# Nanobody replacements on the strands and loops of a RelE/ParE toxin

A phenylalanine sits on a strand in the middle of this site, with side chains from the starting nanobody's CDR1 and CDR2 gathered around it. The target is a type II toxin-antitoxin system RelE/ParE family toxin from Carbonactinospora thermoautotrophica, possibly a single domain of it. All structures and outcomes here were computed, and none was checked by experiment.

Target sequence: MAYRIIFDPYADAVRKTLPLAAKVALRALLAALARDPTVVGRSVGGNPFHRSASFGKHGLVFYFDDMRQTITIKEIIWAK

Starting nanobody: QVKLQQSGGGLVQPGGSLRLSCAASESISSIYAVGWYRQAPGNQRELVATIYGHSITNYADSVKGRFTISRDNAKNTVYLQMNNLEPGDTAVYYCNLKILLPGGDLDDYWGQGTQVTVSS

Computed backbone of the complex, before any changes:
Amino acid sequence: MAYRIIFDPYADAVRKTLPLAAKVALRALLAALARDPTVVGRSVGGNPFHRSASFGKHGLVFYFDDMRQTITIKEIIWAK
Amino acid sequence: QVKLQQSGGGLVQPGGSLRLSCAASESISSIYAVGWYRQAPGNQRELVATIYGHSITNYADSVKGRFTISRDNAKNTVYLQMNNLEPGDTAVYYCNLKILLPGGDLDDYWGQGTQVTVSS
């Protein structure tokens, strides 16, 4: 895999509580991020290292791209 | 619906400190961002400090190193600690809450505003 994905403890805890449909959509987003995180998401607050990306109909991920092929998932929000 | 109640402003001398508070009327699980904006007379409202999600902070260059945003989730409250205040910090400060809605849109809520005056 081109990019390694790791989870902060807070984000990992949220991931475990997601409904099945959200988990499936999240898995698809994570696969896309692992291929190229710059194509899928957008920068947050003008900071090139902090990014966000949507998943499914109600989901948003905040992640950190260290520009050395590691993505850290900082936050997961499911708005339902 | 969600109401934001601000407190903590006032008159302070240059070099002084103030802490602003903004309490939400209810707990909200889908917060996209919470933060502080300010507006001086004759100027547009500008971003001061924001927390995206749980912990991702962003500050305007003019306040970096002097202001600190923090959040107490148990109290549904966000704070702005303002140190080494300058006359240029004089403005009405507004807290802002952005909530992620189903479908991906954001819903904005604003506090009532708190006057901060830095004057000798």
């Amino acid at each position: 895999m081109a990019y390694r994905i790791i989870f902060d403890p807070y984000a990992d805890a949220v991931r475990k509580t997601l409904p099945l449909a959200a988990k499936v959509a999240l898995r698809a987003l994570l696969a896309a991020l692992a291929r190229d995180p710059t194509v899928v998401g957008r920068s947050v607050g003008g900071n090139p290292f902090h990014r966000s990306a949507s998943f499914g109909k109600h989901g948003l991920v905040f992640y950190f791209d260290d520009m050395r092929q590691t993505i850290t998932i900082k936050e997961i929000i499911w708005a339902k | 619906q969600v109401k934001l109640q601000q407190s903590g402003g006032g008159l302070v001398q240059p070099g002084g400190s103030l802490r602003l508070s903004c309490a939400a009327s209810e707990s909200i699980s889908s917060i996209y961002a919470v933060g502080w904006y300010r507006q001086a007379p004759g100027n547009q409202r500008e971003l001061v400090a924001t927390i995206y999600g749980h912990s991702i902070t962003n500050y305007a260059d003019s306040v970096k190193g002097r202001f600190t945003i923090s959040r107490d989730n148990a109290k549904n409250t966000v704070y702005l600690q303002m140190n080494n205040l300058e006359p240029g910090d004089t403005a009405v400060y507004y807290c802002n809450l952005k909530i992620l809605l189903p479908g991906g849109d954001l819903d904005d809520y604003w506090g009532q505003g708190t006057q901060v005056t830095v004057s000798s």

Numbering runs sequentially along each chain, without an antibody scheme. Target residues are labelled as such, and all others belong to the binder.

That phenylalanine, target Phe62, was met by Tyr32, Tyr52 and Ile56. CDR2 also reached target Tyr10, Glu75, Val44 and Gly45, while CDR3 lay along target Lys57, Ile77 and Ala79. Each variant was built on and compared with the best design so far, called the reference.

## CDR2 and the tip of CDR3

The first variant combined Tyr52 to His with Ser55 to Phe. It was a better predicted binder and became the reference. His52 kept the tyrosine's contacts with target Val44 and Phe62 but no longer reached target Gly45. Phe55 exchanged a backbone hydrogen bond to target Glu75 for contact with target Tyr10. Pairing these aromatic residues plausibly helped, although neither replacement was tested alone.

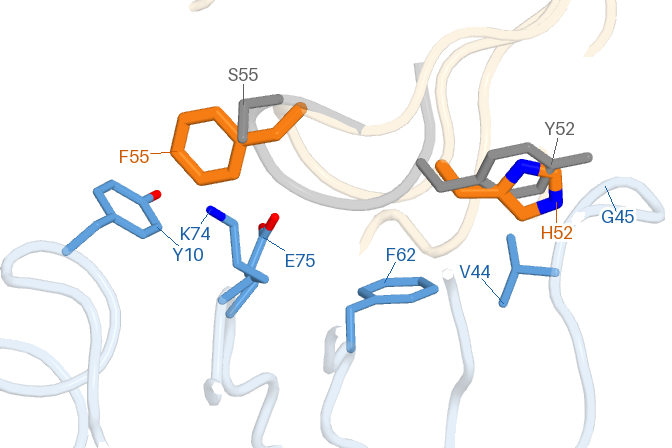
Tyr52 to His and Ser55 to Phe near target Tyr10, Val44, Phe62 and Glu75, with old side chains gray, new ones orange and target residues blue. Here and below, any dashes link polar atoms that lie close in one sampled model; the text goes by what most predictions agree on, which may be fewer bonds.

Leu101 to Lys with Gly104 to Glu was inferior by the score. Leu101 had only grazed target Ala79, and the lysine found no lasting partner. Where Gly104 had brushed target Lys57, the glutamate formed a salt bridge with target Arg42 and a hydrogen bond to target Ser54. Despite these and some gains elsewhere, Leu100 left target Ile77 and Ala79, so the polar contacts may have come at the expense of hydrophobic packing.

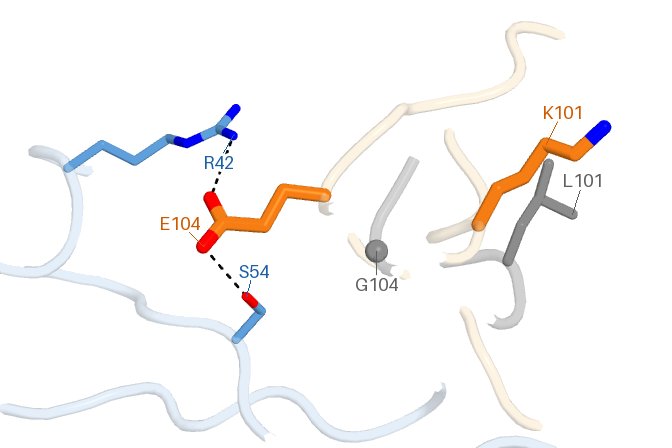
Gly104 to Glu and Leu101 to Lys with target Arg42 and Ser54, the old binder overlaid on the new pose.

On its own, Gly104 to Trp was predicted to destabilize the complex. The indole lay against target Arg42, Ala53, Ser54 and Leu60, and the residue hydrogen bonded to that serine. Meanwhile Leu100 lost target Ile77, and Gly103 lost its backbone hydrogen bond with target Lys57. Accommodating so large a ring probably shifted the rest of the loop.

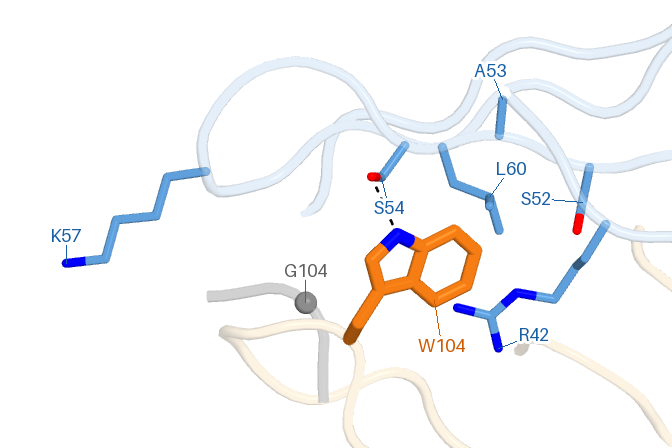
Gly104 to Trp among target Arg42, Ala53, Ser54, Lys57 and Leu60.

## Around target Tyr10 and Glu75

His54 to Asp together with Phe55 to Tyr gave a much poorer predicted binder, which could not be placed reliably on the target. In the reference, His54 touched and hydrogen bonded to both target Tyr10 and Glu75. Aspartate would put a negative charge beside that glutamate, making it the likelier culprit, though the added hydroxyl at position 55 cannot be cleared.

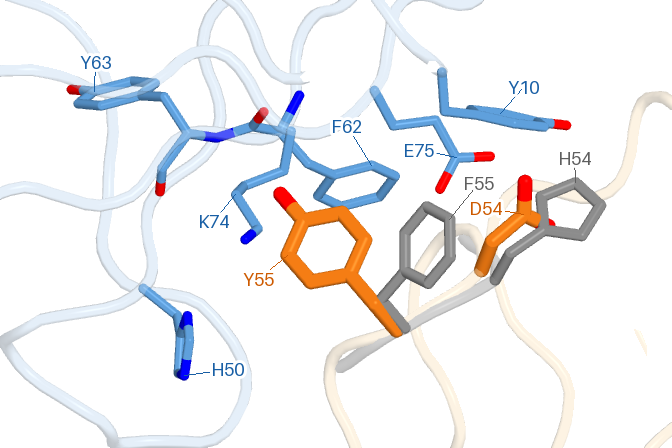
His54 to Asp and Phe55 to Tyr near target Tyr10, Lys74 and Glu75, overlaid on the earlier design's pose.

The single replacement His54 to Tyr was inferior by the score. Of the histidine's contacts, only the backbone hydrogen bond to target Glu75 survived. Phe55 gained contacts with that glutamate and Tyr32 bonded to target Ser52, but Leu100 again left target Ile77 and Ala79. Aromatic character alone seems insufficient here, where the compact imidazole could both pack and hydrogen bond.

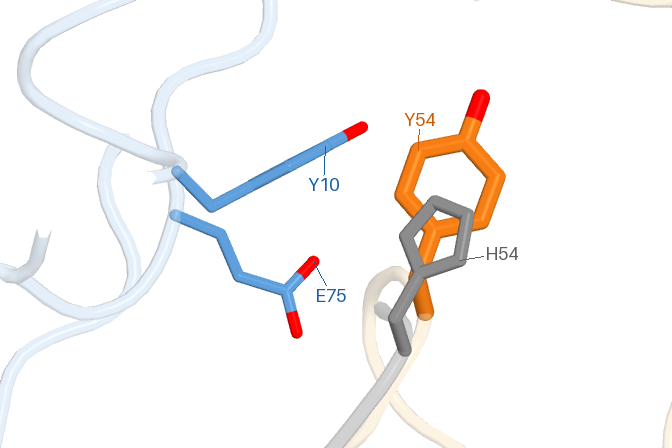
His54 to Tyr beside target Tyr10 and Glu75.

Pairing Ser30 to Glu with Gly53 to Ser was predicted to destabilize the complex greatly, and no dependable binding mode emerged. Ser30 had rested against target Ala79, while Gly53 lay just within reach of target Phe62 and Glu75. A glycine so near the surface may leave no room for a side chain, but this pair could not separate that effect from the new charge.

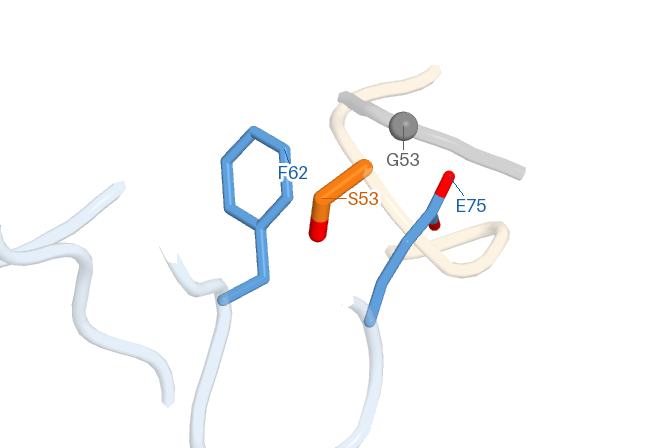
Gly53 to Ser near target Phe62 and Glu75, overlaid on the earlier design's pose.

## The target's Lys57 loop and the flank of CDR2

Gly104 to Leu produced a much better predicted binder, which became the reference. The leucine settled against target Lys57, His58 and Gly59, a stretch the glycine had hardly engaged. Gly103 gave up its bond with target Lys57, but Phe55 gained target Lys74 and Glu75, and Ile56 gained target Phe64. Unlike glutamate and tryptophan, which had turned toward target Arg42, leucine apparently filled space along this loop without dislodging Leu100.

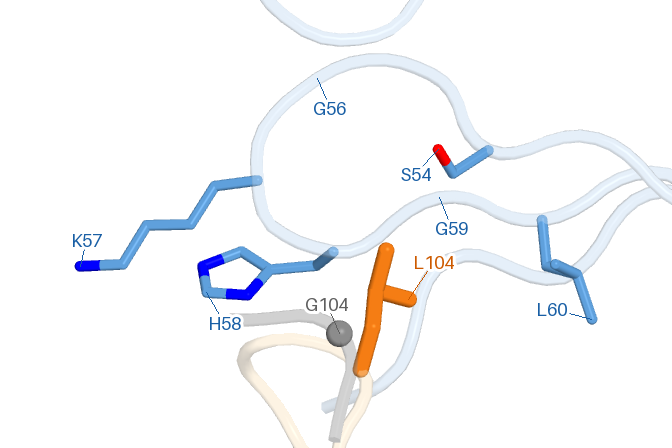
Gly104 to Leu against target Lys57, His58 and Gly59.

With Thr57 to Ala and Leu104 to Lys, the design was far inferior by the score. Ala57 lost the threonine's marginal contact with target His50, and Lys104 retained none of the leucine's packing. Phe55 and Ile56 also parted from target Lys74, and Ile56 from target Phe64. The lysine is the stronger suspect, since it put a positive charge near target Lys57 in place of a nonpolar group, but the alanine may have contributed.

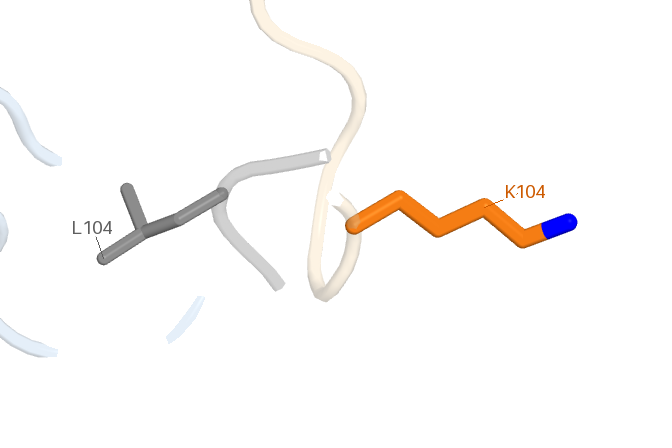
Leu104 to Lys with the old binder overlaid on the new pose, and no target residue close enough to be drawn.

His54 to Arg plus Asn58 to His made a poorer predicted binder. Arg54 touched target Tyr10 and Glu75 and kept the backbone bond, but it lost the histidine's other hydrogen bond to that glutamate and formed no salt bridge. The binder's new His58 traded the asparagine's bonds to target Asn47 and His50 for one to the backbone of target Val44. Phe55 and Ile56 lost contacts too, suggesting that these larger side chains loosened the fit of CDR2.

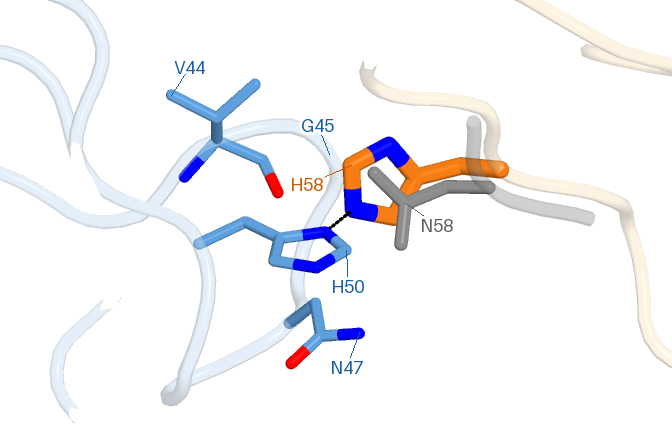
Asn58 to His beside target Val44, Gly45, Asn47 and His50.

## The face around target Phe62

Tyr32 to Gly with Leu101 to Asn was predicted to be strongly destabilizing, leaving the complex without a trustworthy pose. Tyr32 had covered target Leu60 and Phe62, whereas Leu101 only skimmed target Ala79. Removing the ring from this hydrophobic patch probably did most of the damage, although the two effects were not separated.

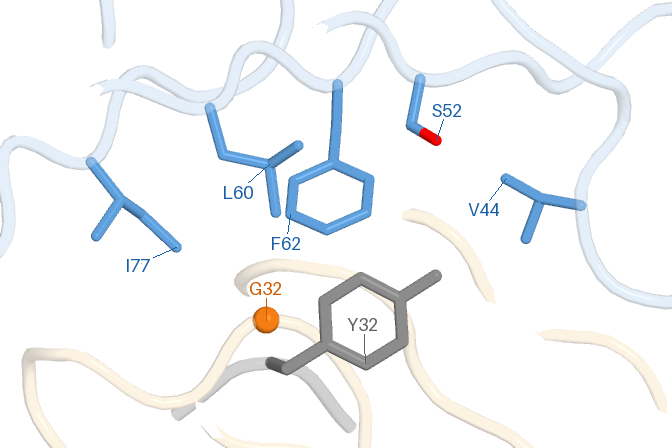
Tyr32 to Gly near target Leu60 and Phe62.

A variant carrying His52 to Lys and Gly103 to Ala was a far poorer predicted binder, also with no reliable placement. His52 had sat against target Val44 and Phe62, an unwelcoming spot for a charged amine. Gly103 had made a backbone hydrogen bond to target His58, possibly from a conformation that alanine adopts less easily. Either replacement could account for the result.

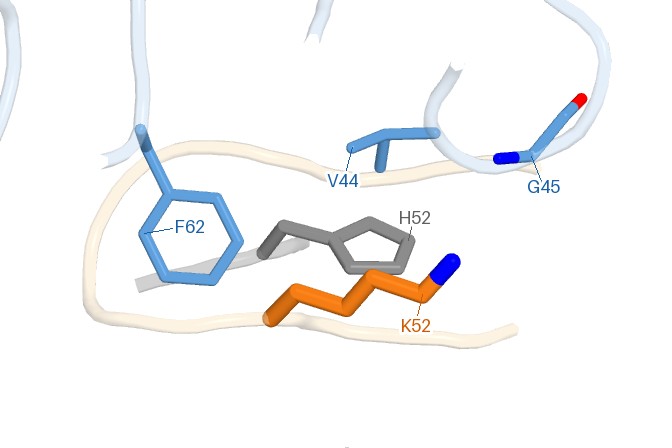
His52 to Lys near target Val44, Gly45 and Phe62.

Ser30 to Asn combined with Asn58 to Asp was superior by the score, and both were carried into the new reference. Asn30 made a definite contact with target Ile77, which the serine had only brushed. Asp58 preserved the contact with target Gly45 and the hydrogen bonds to target Asn47 and His50, and now also rested against that histidine. Elsewhere, His54 regained target Tyr10, while Phe55 lost target Glu75 and Pro102 lost target Lys80. A carboxylate of asparagine's size may be a better acceptor here, but the credit belongs to the pair.

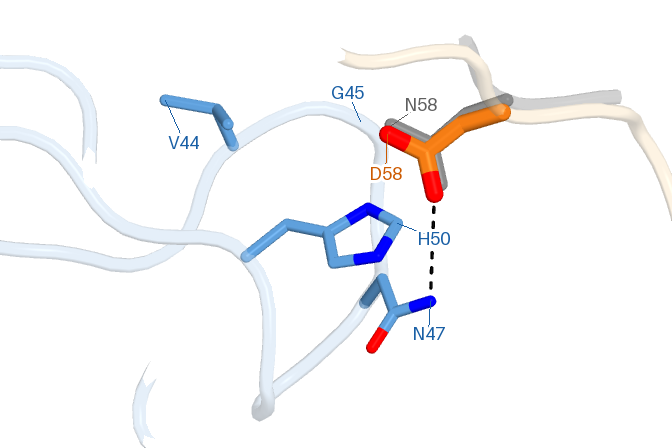
Asn58 to Asp beside target Gly45, Asn47 and His50.

Next came His52 to Ile with Ile56 to Val, predicted to destabilize the complex substantially. Ile52 still touched target Val44 and Phe62, but the shorter Val56 kept only target His50, losing target Phe62 and Lys74. Asp58 also lost its bonds to target Asn47 and His50, despite small gains for His54 and Phe55. The missing methyl group or the branched shape at position 52 may have unseated this end of CDR2.

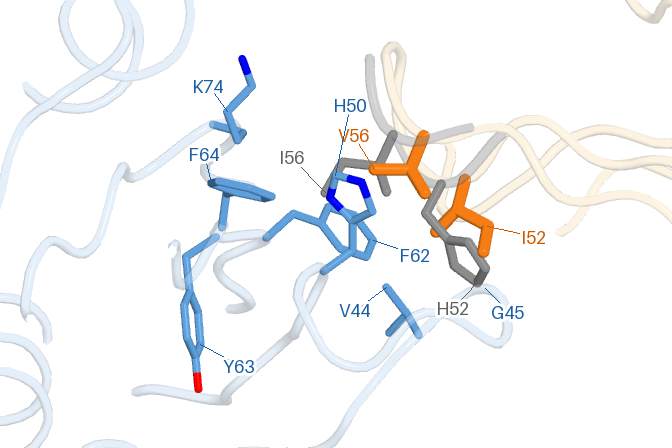
His52 to Ile and Ile56 to Val among target Val44, His50, Phe62 and Lys74.

## Beside target Ala79 and Glu75

Leu101 to Arg with Pro102 to Glu was about level by the score, so the reference stayed. Arg101 remained as peripheral to target Ala79 as the leucine had been. Glu102 firmed up the proline's faint contacts, lying against target His58 and making a backbone hydrogen bond with target Ala79. The contacts do not explain why this brought no gain.

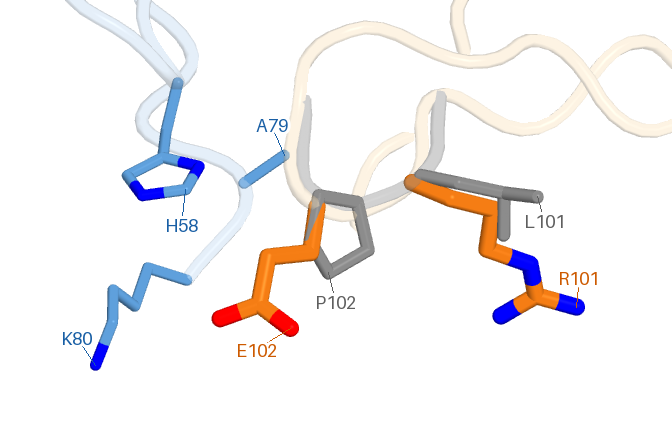
Pro102 to Glu and Leu101 to Arg near target His58, Ala79 and Lys80.

Gly53 to Glu, made alone, gave a much poorer predicted binder with no credible pose. Although the glycine had only light contact with target Phe62 and Glu75, replacing it was enough to upset the model. Crowding, repulsion from that glutamate and strain in the CDR2 turn are all plausible causes.

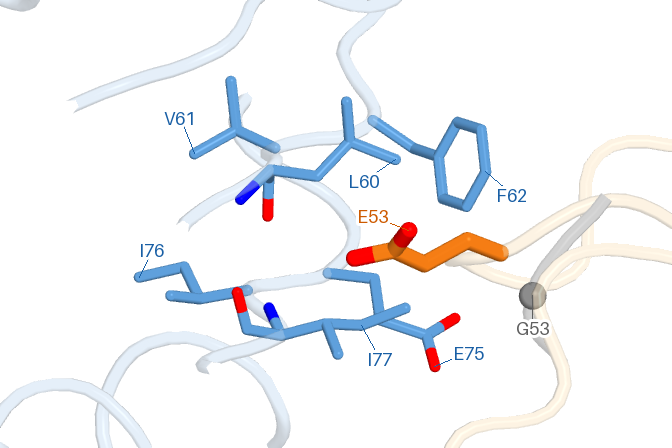
Gly53 to Glu near target Leu60, Phe62, Glu75 and Ile77, overlaid on the earlier design's pose.

Ile31 to Thr together with Gly53 to Asp was far inferior by the score, and its placement was likewise uncertain. Ile31 had merely grazed target Ile77, and its share of the loss is unknown. Serine, glutamate and aspartate at position 53 all accompanied large setbacks. Since serine is neutral, space or backbone geometry fits the series better than charge alone.

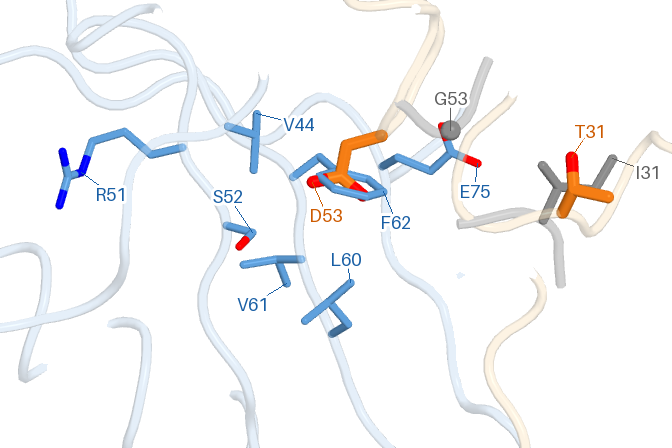
Gly53 to Asp and Ile31 to Thr with target Leu60, Phe62 and Glu75, overlaid on the earlier design's pose.

## The interface as a whole

The best design carried Ser30 to Asn, Tyr52 to His, Ser55 to Phe, Asn58 to Asp and Gly104 to Leu. It was a far better predicted binder than the start, with a confidently modelled interface.

Final sequence: QVKLQQSGGGLVQPGGSLRLSCAASESISNIYAVGWYRQAPGNQRELVATIHGHFITDYADSVKGRFTISRDNAKNTVYLQMNNLEPGDTAVYYCNLKILLPGLDLDDYWGQGTQVTVSS

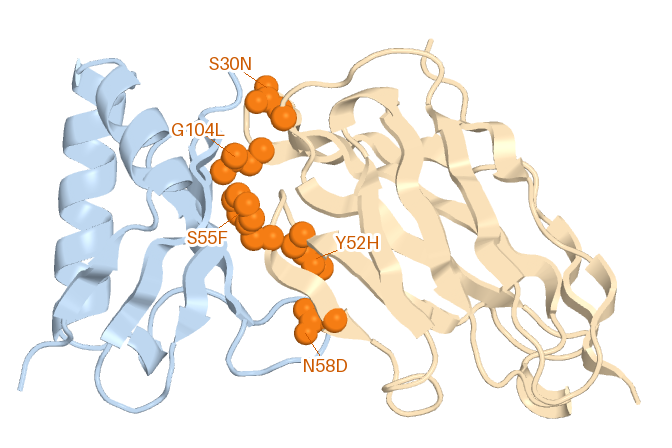
The whole final complex, with the target pale blue, the binder pale orange and the side chains that differ from the start shown as orange spheres.

The predictions favor covering target Phe62 and its neighbours with the rings of Tyr32 and His52 and the full length of Ile56, while keeping glycine at position 53. Around target Tyr10, Lys74 and Glu75, they favor a hydrogen-bonding His54 beside an aromatic Phe55. Target Asn47 and His50 appear to suit a short acceptor such as Asp58, and target Ile77 accepts Asn30, though these replacements were only tested together.

In CDR3, the models favor Leu100 held against target Leu60, Ile77 and Ala79, and a medium-sized hydrophobe at position 104 along target His58 and Gly59. That leucine was the only gain traced to a single replacement. Positions 101 and 102 tolerated a pair of charged residues. The predictions argue against acids near target Glu75, charge or a bulky ring at position 104, and any new contact that pulls Leu100 off the target.